Biochemist: The target is a bacterial DUF86 domain-containing protein: MVEADVLRRRIDALLDYLNRLEPFGAVDRTKFIAERDVHHLAERYLHLATESALDIANQLIADAGLEAPNTYRDAFAILTKHGVLDEELGKRLQLWAGMRNILVRLYLDIDHGITWDTIRNDLGDLRRLAEIAAAKL

The starting design is an 86-residue minibinder: REELERTVRSVMERKEPQEAAWILLRMARRLAGFAELRKSDALVDLMLEFIDVLEEYLRNGGRISESIIERLVDIMERIIEERRRQ

The two are predicted to dock like this:
């Protein structure tokens, strides 16, 4: 079905970006922060992974006939409310979306330490989202 | 409490709303502790409450009110207290 092919491509994209992000967590934290080209590339992949995760969430909402979200965070809240995401994962994705919306919006002084911490510790939540979406195929 | 409230008020009064929200969220995240956030649903809940208040502040055009300041400070104190319990 055409919608299933779109979802599969979105899942593949997210997984690709997550795989590209993982090596950055092995970079020394101080070096990551200091090396402009390194943290800029990581920020780009994190942005793309974020967009893919939100696209997946929006498609899951549409496929289930659920209410339309108003914001990034709202999409994860809706999926949690309707049991597509368990409460623990849903809260973590909502927190991640809410933090990203505020911390990245300004670009005044992106805290690359937060980026490194996210890559090292938080990509698992996005992988779980991809797994849940894949089960719906 | 009094020093935290003074700091929060100063940030909100001296900075544009988006920058104030950015600074305050970074402060709250530091109080919660990055590793501790992965281990504690209670800290995650508190951070979500904090983000709710910041998003309300931004939706209202960055209007500074005693209610917003009190809510942000209260949540920060609860984050500190939750950290001490762990």
């Amino acid at each position: 079905m055409v919608e299933a092919d779109v979802l599969r491509r979105r899942i593949d994209a997210l997984l690709d970006y997550l795989n590209r992000l993982e090596p950055f967590g092995a970079v020394d934290r101080t070096k990551f922060i200091a090396e402009r080209d390194v943290h800029h590339l990581a920020e780009r992949y994190l942005h793309l992974a974020t967009e893919s995760a939100l696209d997946i969430a929006n498609q899951l909402i549409a496929d289930a006939g659920l209410e339309a979200p108003n914001t990034y965070r709202d999409a994860f809240a809706i999926l949690t409310k309707h049991g597509v995401l368990d409460e623990e994962l849903g809260k973590r994705l909502q927190l991640w979306a809410g933090m990203r919306n505020i911390l990245v919006r300004l670009y005044l002084d992106i805290d690359h330490g937060i980026t490194w911490d996210t890559i090292r510790n938080d990509l698992g939540d996005l992988r779980r989202l991809a797994e849940i979406a894949a089960a719906k195929l | 409490r009094e020093e935290l409230e003074r700091t929060v008020r100063s940030v909100m009064e001296r900075k544009e709303p988006q920058e104030a929200a950015w600074i305050l969220l970074r402060m709250a995240r530091r109080l919660a502790g990055f590793a501790e956030l992965r281990k504690s649903d209670a800290l995650v809940d508190l951070m979500l409450e904090f983000i709710d208040v910041l998003e309300e502040y931004l939706r209202n055009g960055g209007r500074i009110s005693e209610s917003i300041i009190e809510r942000l400070v209260d949540i920060m104190e609860r984050i500190i207290e939750e950290r001490r319990r762990q």

Where do they meet?

Structural biologist: Mainly on the target's helices, where L95, M99, I102 and L103 form a hydrophobic stretch flanked by charged residues such as R73, K91, D117 and D122. Residues we mention from 73 upward are the target's; lower numbers are the binder's. All structures and effects are computed, with no experimental confirmation. Each variant is compared with the reference, the best design so far.

Biochemist: Binder M47 packs against target L95. Is binding preserved, improved or reduced following M47L?

Structural biologist: Preserved, in the prediction. Leucine also reaches L95, so either hydrophobic side chain seems adequate. The reference keeps methionine.

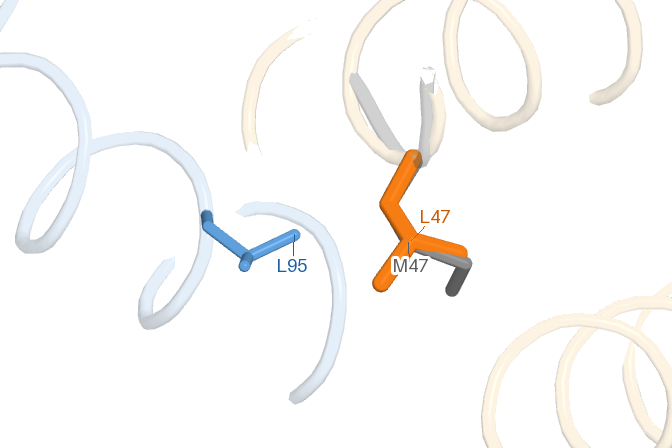
M47L beside target L95, with the old side chain gray, the new one orange and target residues blue. Dashes in these pictures mark polar contacts in a single prediction; a bond that most other predictions lack is treated as absent in the text.

Biochemist: W22 touches L103 and L106 and hydrogen-bonds to the L103 backbone; R38 contacts N121 and pairs with D122, near R92. Predict the outcome of W22L+R38E on complex formation.

Structural biologist: It is predicted to be disfavoured. L22 retains only L106, and E38 bonds to R92 through the backbone but puts negative charge beside D122. Lost packing or repulsion could be responsible.

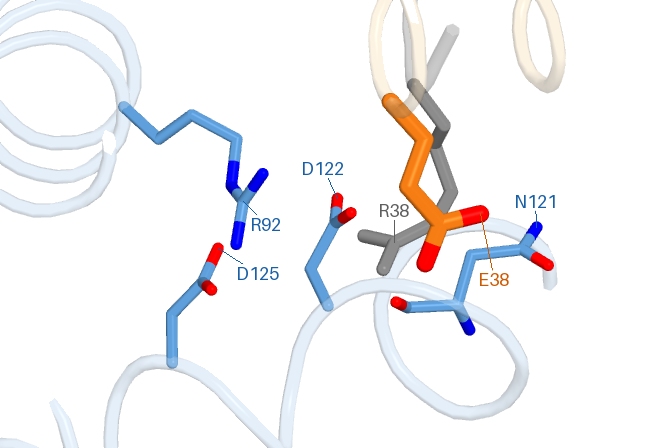
R38E with target R92, N121, D122 and D125.

Biochemist: R29 lies against M99 and forms a salt bridge with D117. Characterise the binding outcome of R29F.

Structural biologist: Impaired binding is predicted. Phenylalanine keeps M99 without the salt bridge, and binder I51 loses M99. The rigid ring may disturb neighbouring packing.

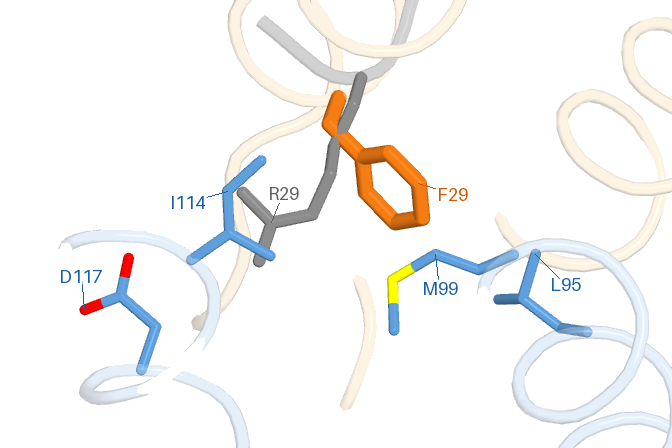
R29F with target L95, M99, I114 and D117.

Biochemist: F34 rests on D117 and N121. Does F34W preserve, improve or reduce binding?

Structural biologist: The prediction is preserved binding. Tryptophan touches the same residues, so its larger ring apparently adds little.

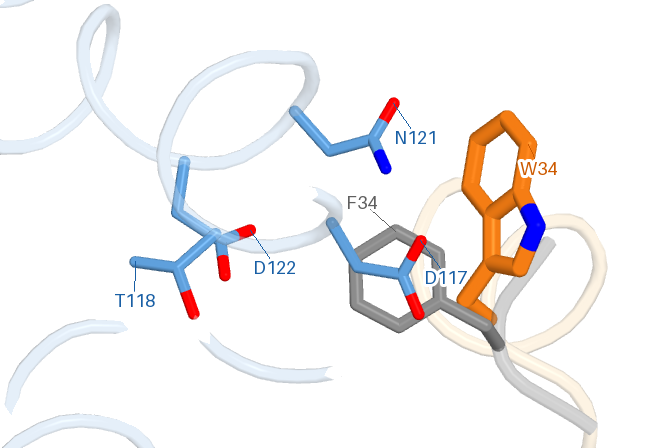
F34W with target D117, T118, N121 and D122.

Biochemist: R26 packs against D111 and pairs with its charge. What does R26Y do to complex formation?

Structural biologist: It is expected to disfavour it. Tyrosine moves to I114, a contact that probably cannot make up for the salt bridge.

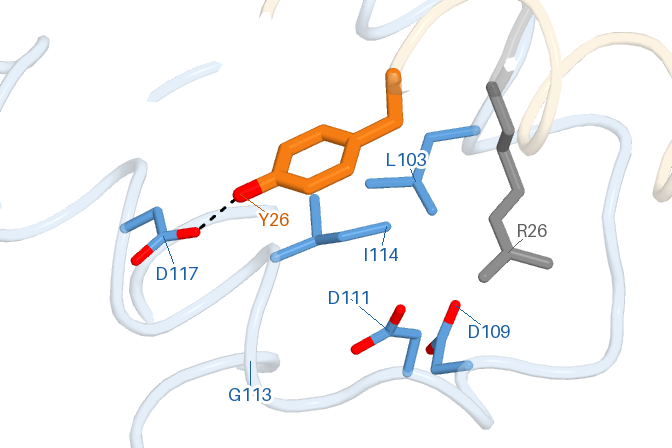
R26Y with target L103, D109, D111, G113, I114 and D117.

Biochemist: Back to F34, against D117 and N121. How would you characterise F34L?

Structural biologist: Essentially unchanged predicted binding. Leucine keeps D117 and lets go of N121, suggesting that an aromatic ring is optional here.

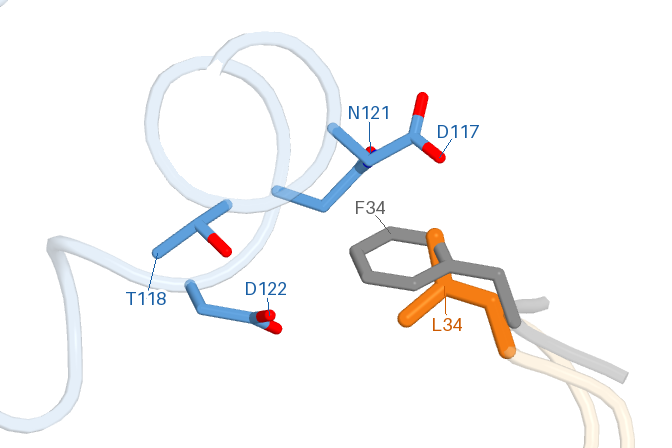
F34L with target D117, T118, N121 and D122.

Biochemist: F34 still has those contacts, and D45 forms a salt bridge with K91. Is binding preserved, improved or reduced by F34H+D45S?

Structural biologist: Improved, as modelled, and this becomes the reference. H34 keeps D117 and hydrogen-bonds to N121. S45 hydrogen-bonds to K91, which now pairs with binder D41. Hydrogen bonding may suit these polar surroundings, though neither replacement can be credited alone.

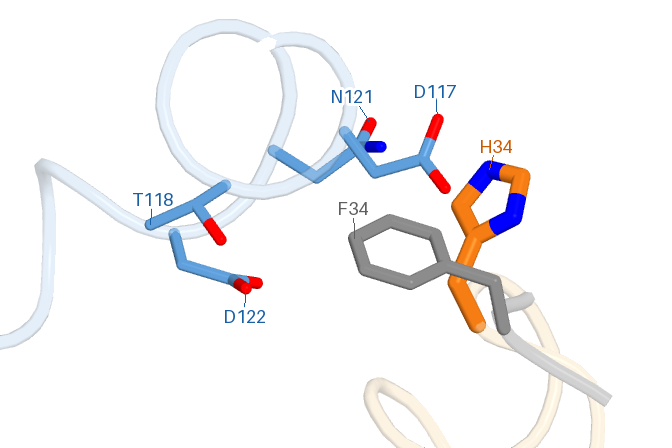
F34H with target D117, T118, N121 and D122.

Biochemist: Q18 grazes R105, while L48 nestles against K91, Q94 and L95. Predict complex formation with Q18I+L48V.

Structural biologist: It is predicted to be disfavoured. I18 packs against R105, but the shorter V48 misses K91. The D41 salt bridge and W22 hydrogen bond also disappear. Valine may underfill its space, although I18 could contribute.

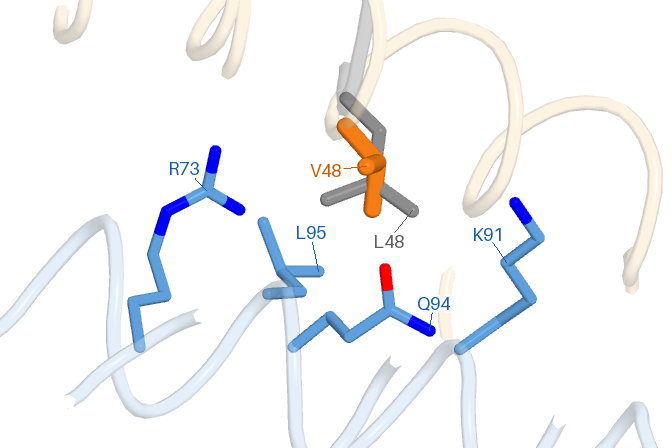
L48V with target R73, K91, Q94 and L95.

Biochemist: E19 touches L108 in a target loop. Characterise the outcome of E19L.

Structural biologist: Binding is computed to be about the same. Leucine contacts L106 instead, seemingly an even trade, and E19 stays.

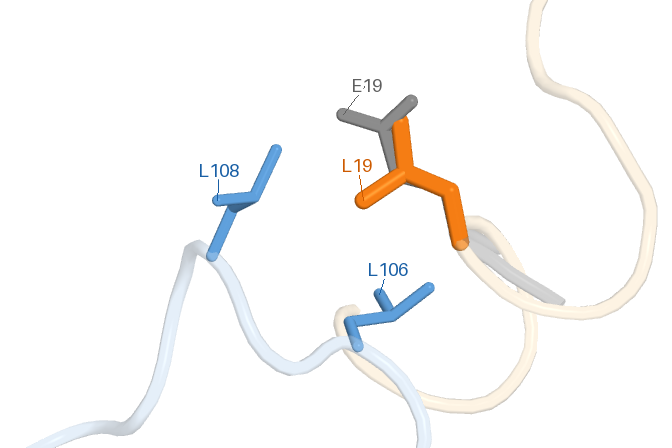
E19L with target L106 and L108.

Biochemist: Consider L48 again, against K91, Q94 and L95. Does L48Y preserve, improve or reduce binding?

Structural biologist: It sharply reduces predicted binding. No reliable pose emerges, so I can only infer that tyrosine is too bulky for this space.

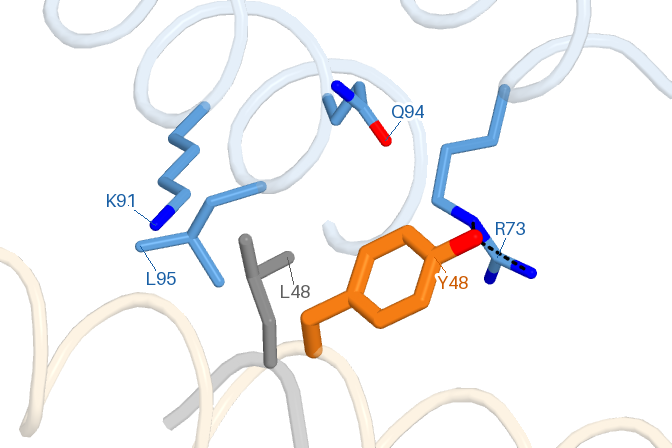
L48Y with target R73, K91, Q94 and L95.

Biochemist: L25 touches M99, I102 and L103; R29 touches M99 and I114 and pairs with D117. How does L25T+R29M affect complex formation?

Structural biologist: It is predicted to leave it largely unaffected. T25 loses I102 and M29 keeps only M99, while H34 gains a hydrogen bond to D122. The D117 salt bridge looks dispensable, though opposing effects could cancel. The reference stands.

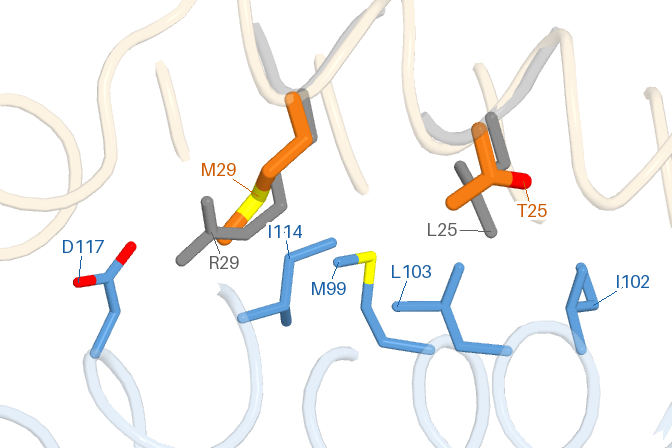
L25T+R29M with target M99, I102, L103, I114 and D117.

Biochemist: L25 has those same hydrophobic partners, and R26 pairs with D111. Characterise L25Y+R26K.

Structural biologist: Impaired binding, by prediction. K26 keeps the salt bridge and adds I114, but Y25 holds only M99. W22 loses its hydrogen bond, and R29 loses M99 and D117. I suspect crowding by tyrosine, though the pair prevents a firm assignment.

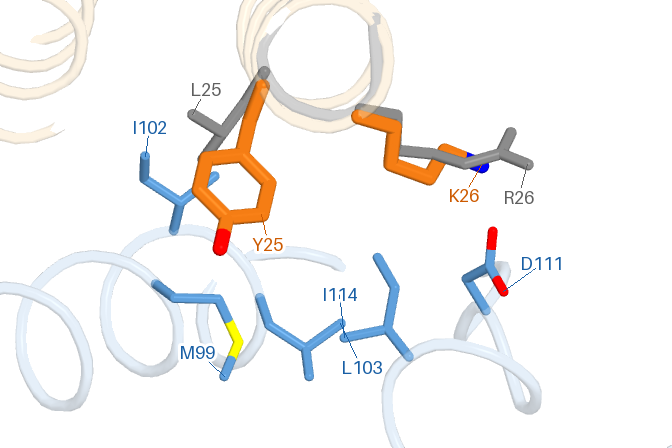
L25Y+R26K with target M99, I102, L103, D111 and I114.

Biochemist: I51 sits against G98 and M99, and L54 against I102. Is binding preserved, improved or reduced with I51Y+L54M?

Structural biologist: Greatly reduced in the prediction, with no dependable pose. Glycine lets a neighbouring helix approach closely, so tyrosine might not fit opposite G98. The role of M54 is unresolved.

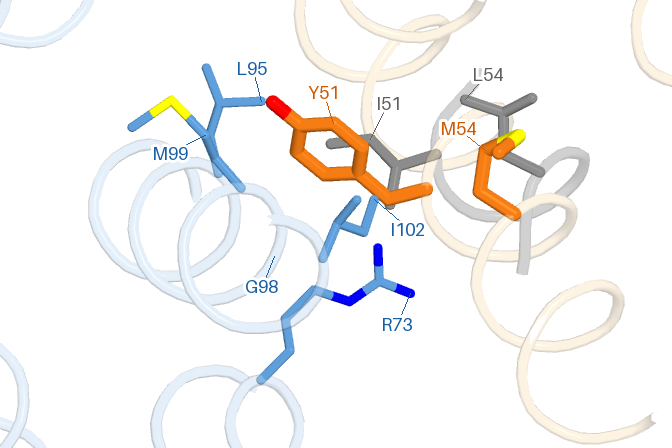
I51Y+L54M with target R73, L95, G98, M99 and I102.

Biochemist: M27 makes no consistent target contact. Predict the effect of M27R on complex formation.

Structural biologist: It is predicted to be favoured, and R27 joins the reference. Arginine makes no consistent contact either. Q18 gains L106, but the contacts don't really explain the result.

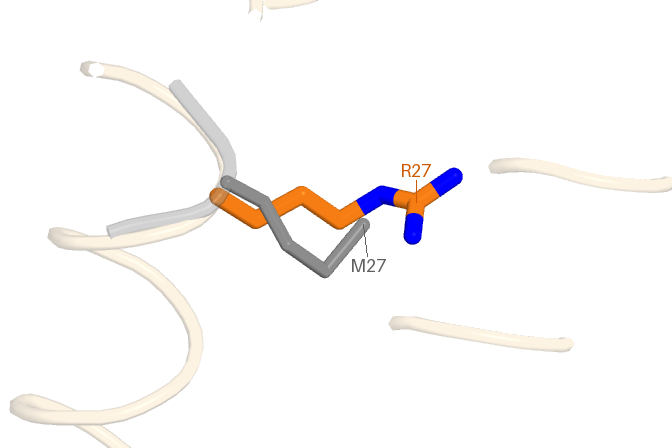
M27R, with no target residue close enough to be drawn.

Biochemist: A21 only brushes I102. R38 now lies against R92 and forms salt bridges with D122 and D125. Characterise A21L+R38N.

Structural biologist: Severely impaired predicted binding. L21 finds no stable partner, and N38 hydrogen-bonds to R92 without the salt bridges. W22 loses its bond to L103, L25 loses L103, and L54 loses I102. Added bulk, lost charge or both may unseat the binder.

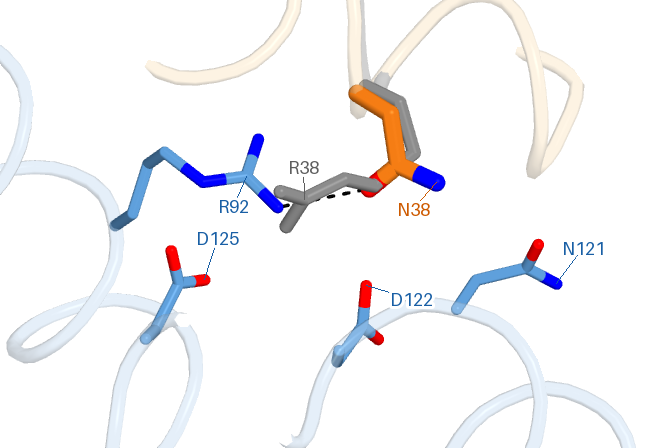
R38N with target R92, N121, D122 and D125.

Biochemist: Take I51, against G98 and M99. Does I51E preserve, improve or reduce binding?

Structural biologist: Predicted binding falls steeply, and the pose is uncertain. Burying a carboxylate against this nonpolar surface is probably costly.

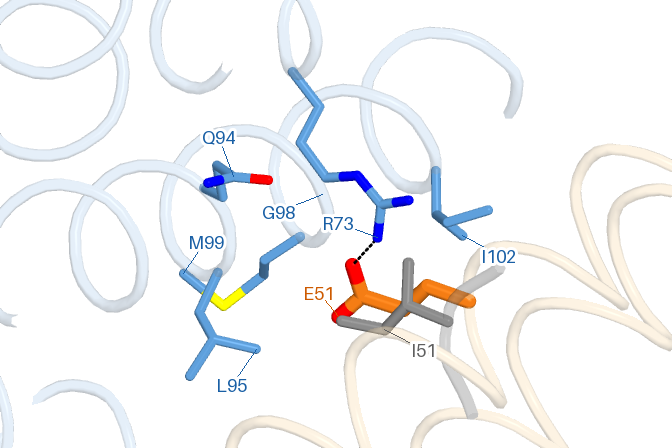
I51E with target R73, Q94, L95, G98, M99 and I102.

Biochemist: Q18 now touches R105 and L106, with I51 still on G98 and M99. Predict complex formation for Q18E+I51W.

Structural biologist: It is predicted to be strongly disfavoured, without a trustworthy pose. E18 may contribute, but the variants at 51 together suggest little tolerance for large rings or charge.

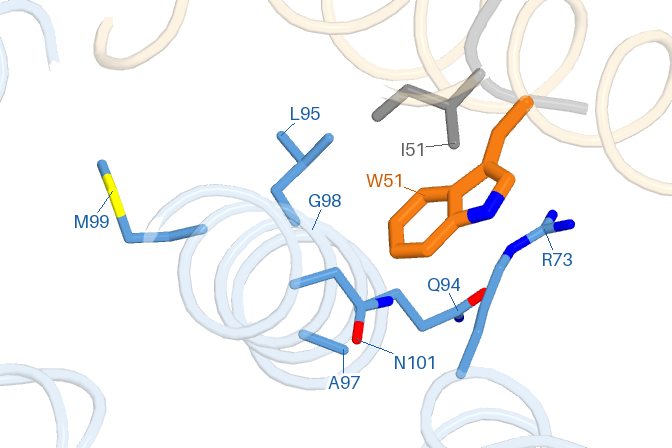
I51W with target R73, Q94, L95, A97, G98, M99 and N101.

Biochemist: R29 touches M99 and I114 and pairs with D117. Characterise the outcome of R29L.

Structural biologist: Improved binding is predicted, making this the reference. Leucine keeps M99 and I114 without the salt bridge. Q18 gains a hydrogen bond to R105, W22 shifts from L106 to L108, and H34 trades its N121 bond for T118 packing. Fit seems to outweigh charge at 29: phenylalanine and methionine each touched only M99.

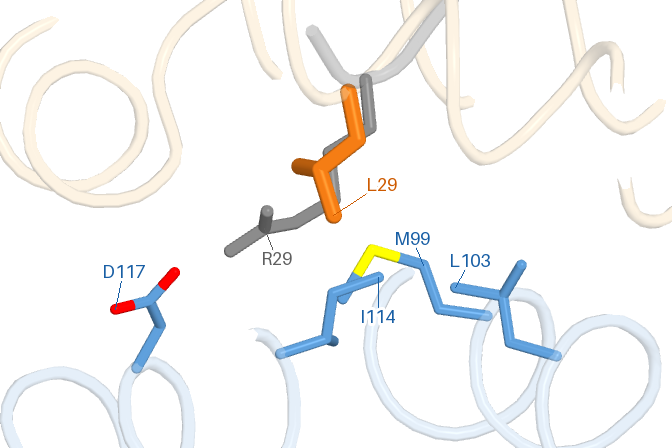
R29L with target M99, L103, I114 and D117.

Biochemist: V44 packs against K91 and L95. Is binding preserved, improved or reduced following V44L?

Structural biologist: Reduced, according to the prediction. Leucine adds R92, but the hydrogen bonds from Q18 to R105 and W22 to L103 disappear. The extra bulk may shift the whole binder.

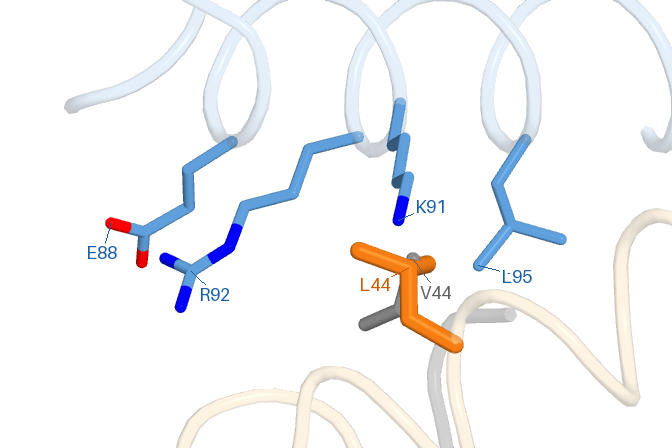
V44L with target E88, K91, R92 and L95.

Biochemist: Which design is best overall?

Structural biologist: The one carrying M27R+R29L+F34H+D45S, predicted to bind far better than the start, with a confidently modelled interface: REELERTVRSVMERKEPQEAAWILLRRALRLAGHAELRKSDALVSLMLEFIDVLEEYLRNGGRISESIIERLVDIMERIIEERRRQ

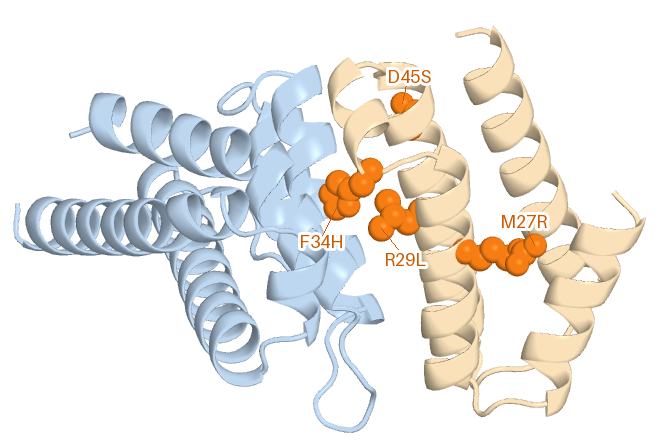
The final complex, with the target pale blue, the binder pale orange and side chains that differ from the start as orange spheres.

Biochemist: What does this target want from a binder?

Structural biologist: The predictions favour closely fitted aliphatic side chains along its hydrophobic stretch: V44 and L48 on L95, I51 over G98 and M99, L25 and L54 on I102, and L29 between M99 and I114. W22 adds packing and hydrogen bonds at L103 and the adjoining loop.

Around that core, they favour positive charge at 26 for D111, arginine at 38 near N121 and D122, and H34 with S45 for hydrogen bonding. D41 pairs with K91, and the untested D52 and E55 pair with R73. R27 is favoured for unclear reasons, while 19, 34 and 47 tolerate some variation.

They argue against aromatic rings at 29 and 48, tyrosine at 26, extra bulk at 44 and charge at 51. Judging from paired replacements only, they also discourage large rings at 25 and 51, shrinking W22 or L48, enlarging A21 and removing the positive charge at 38.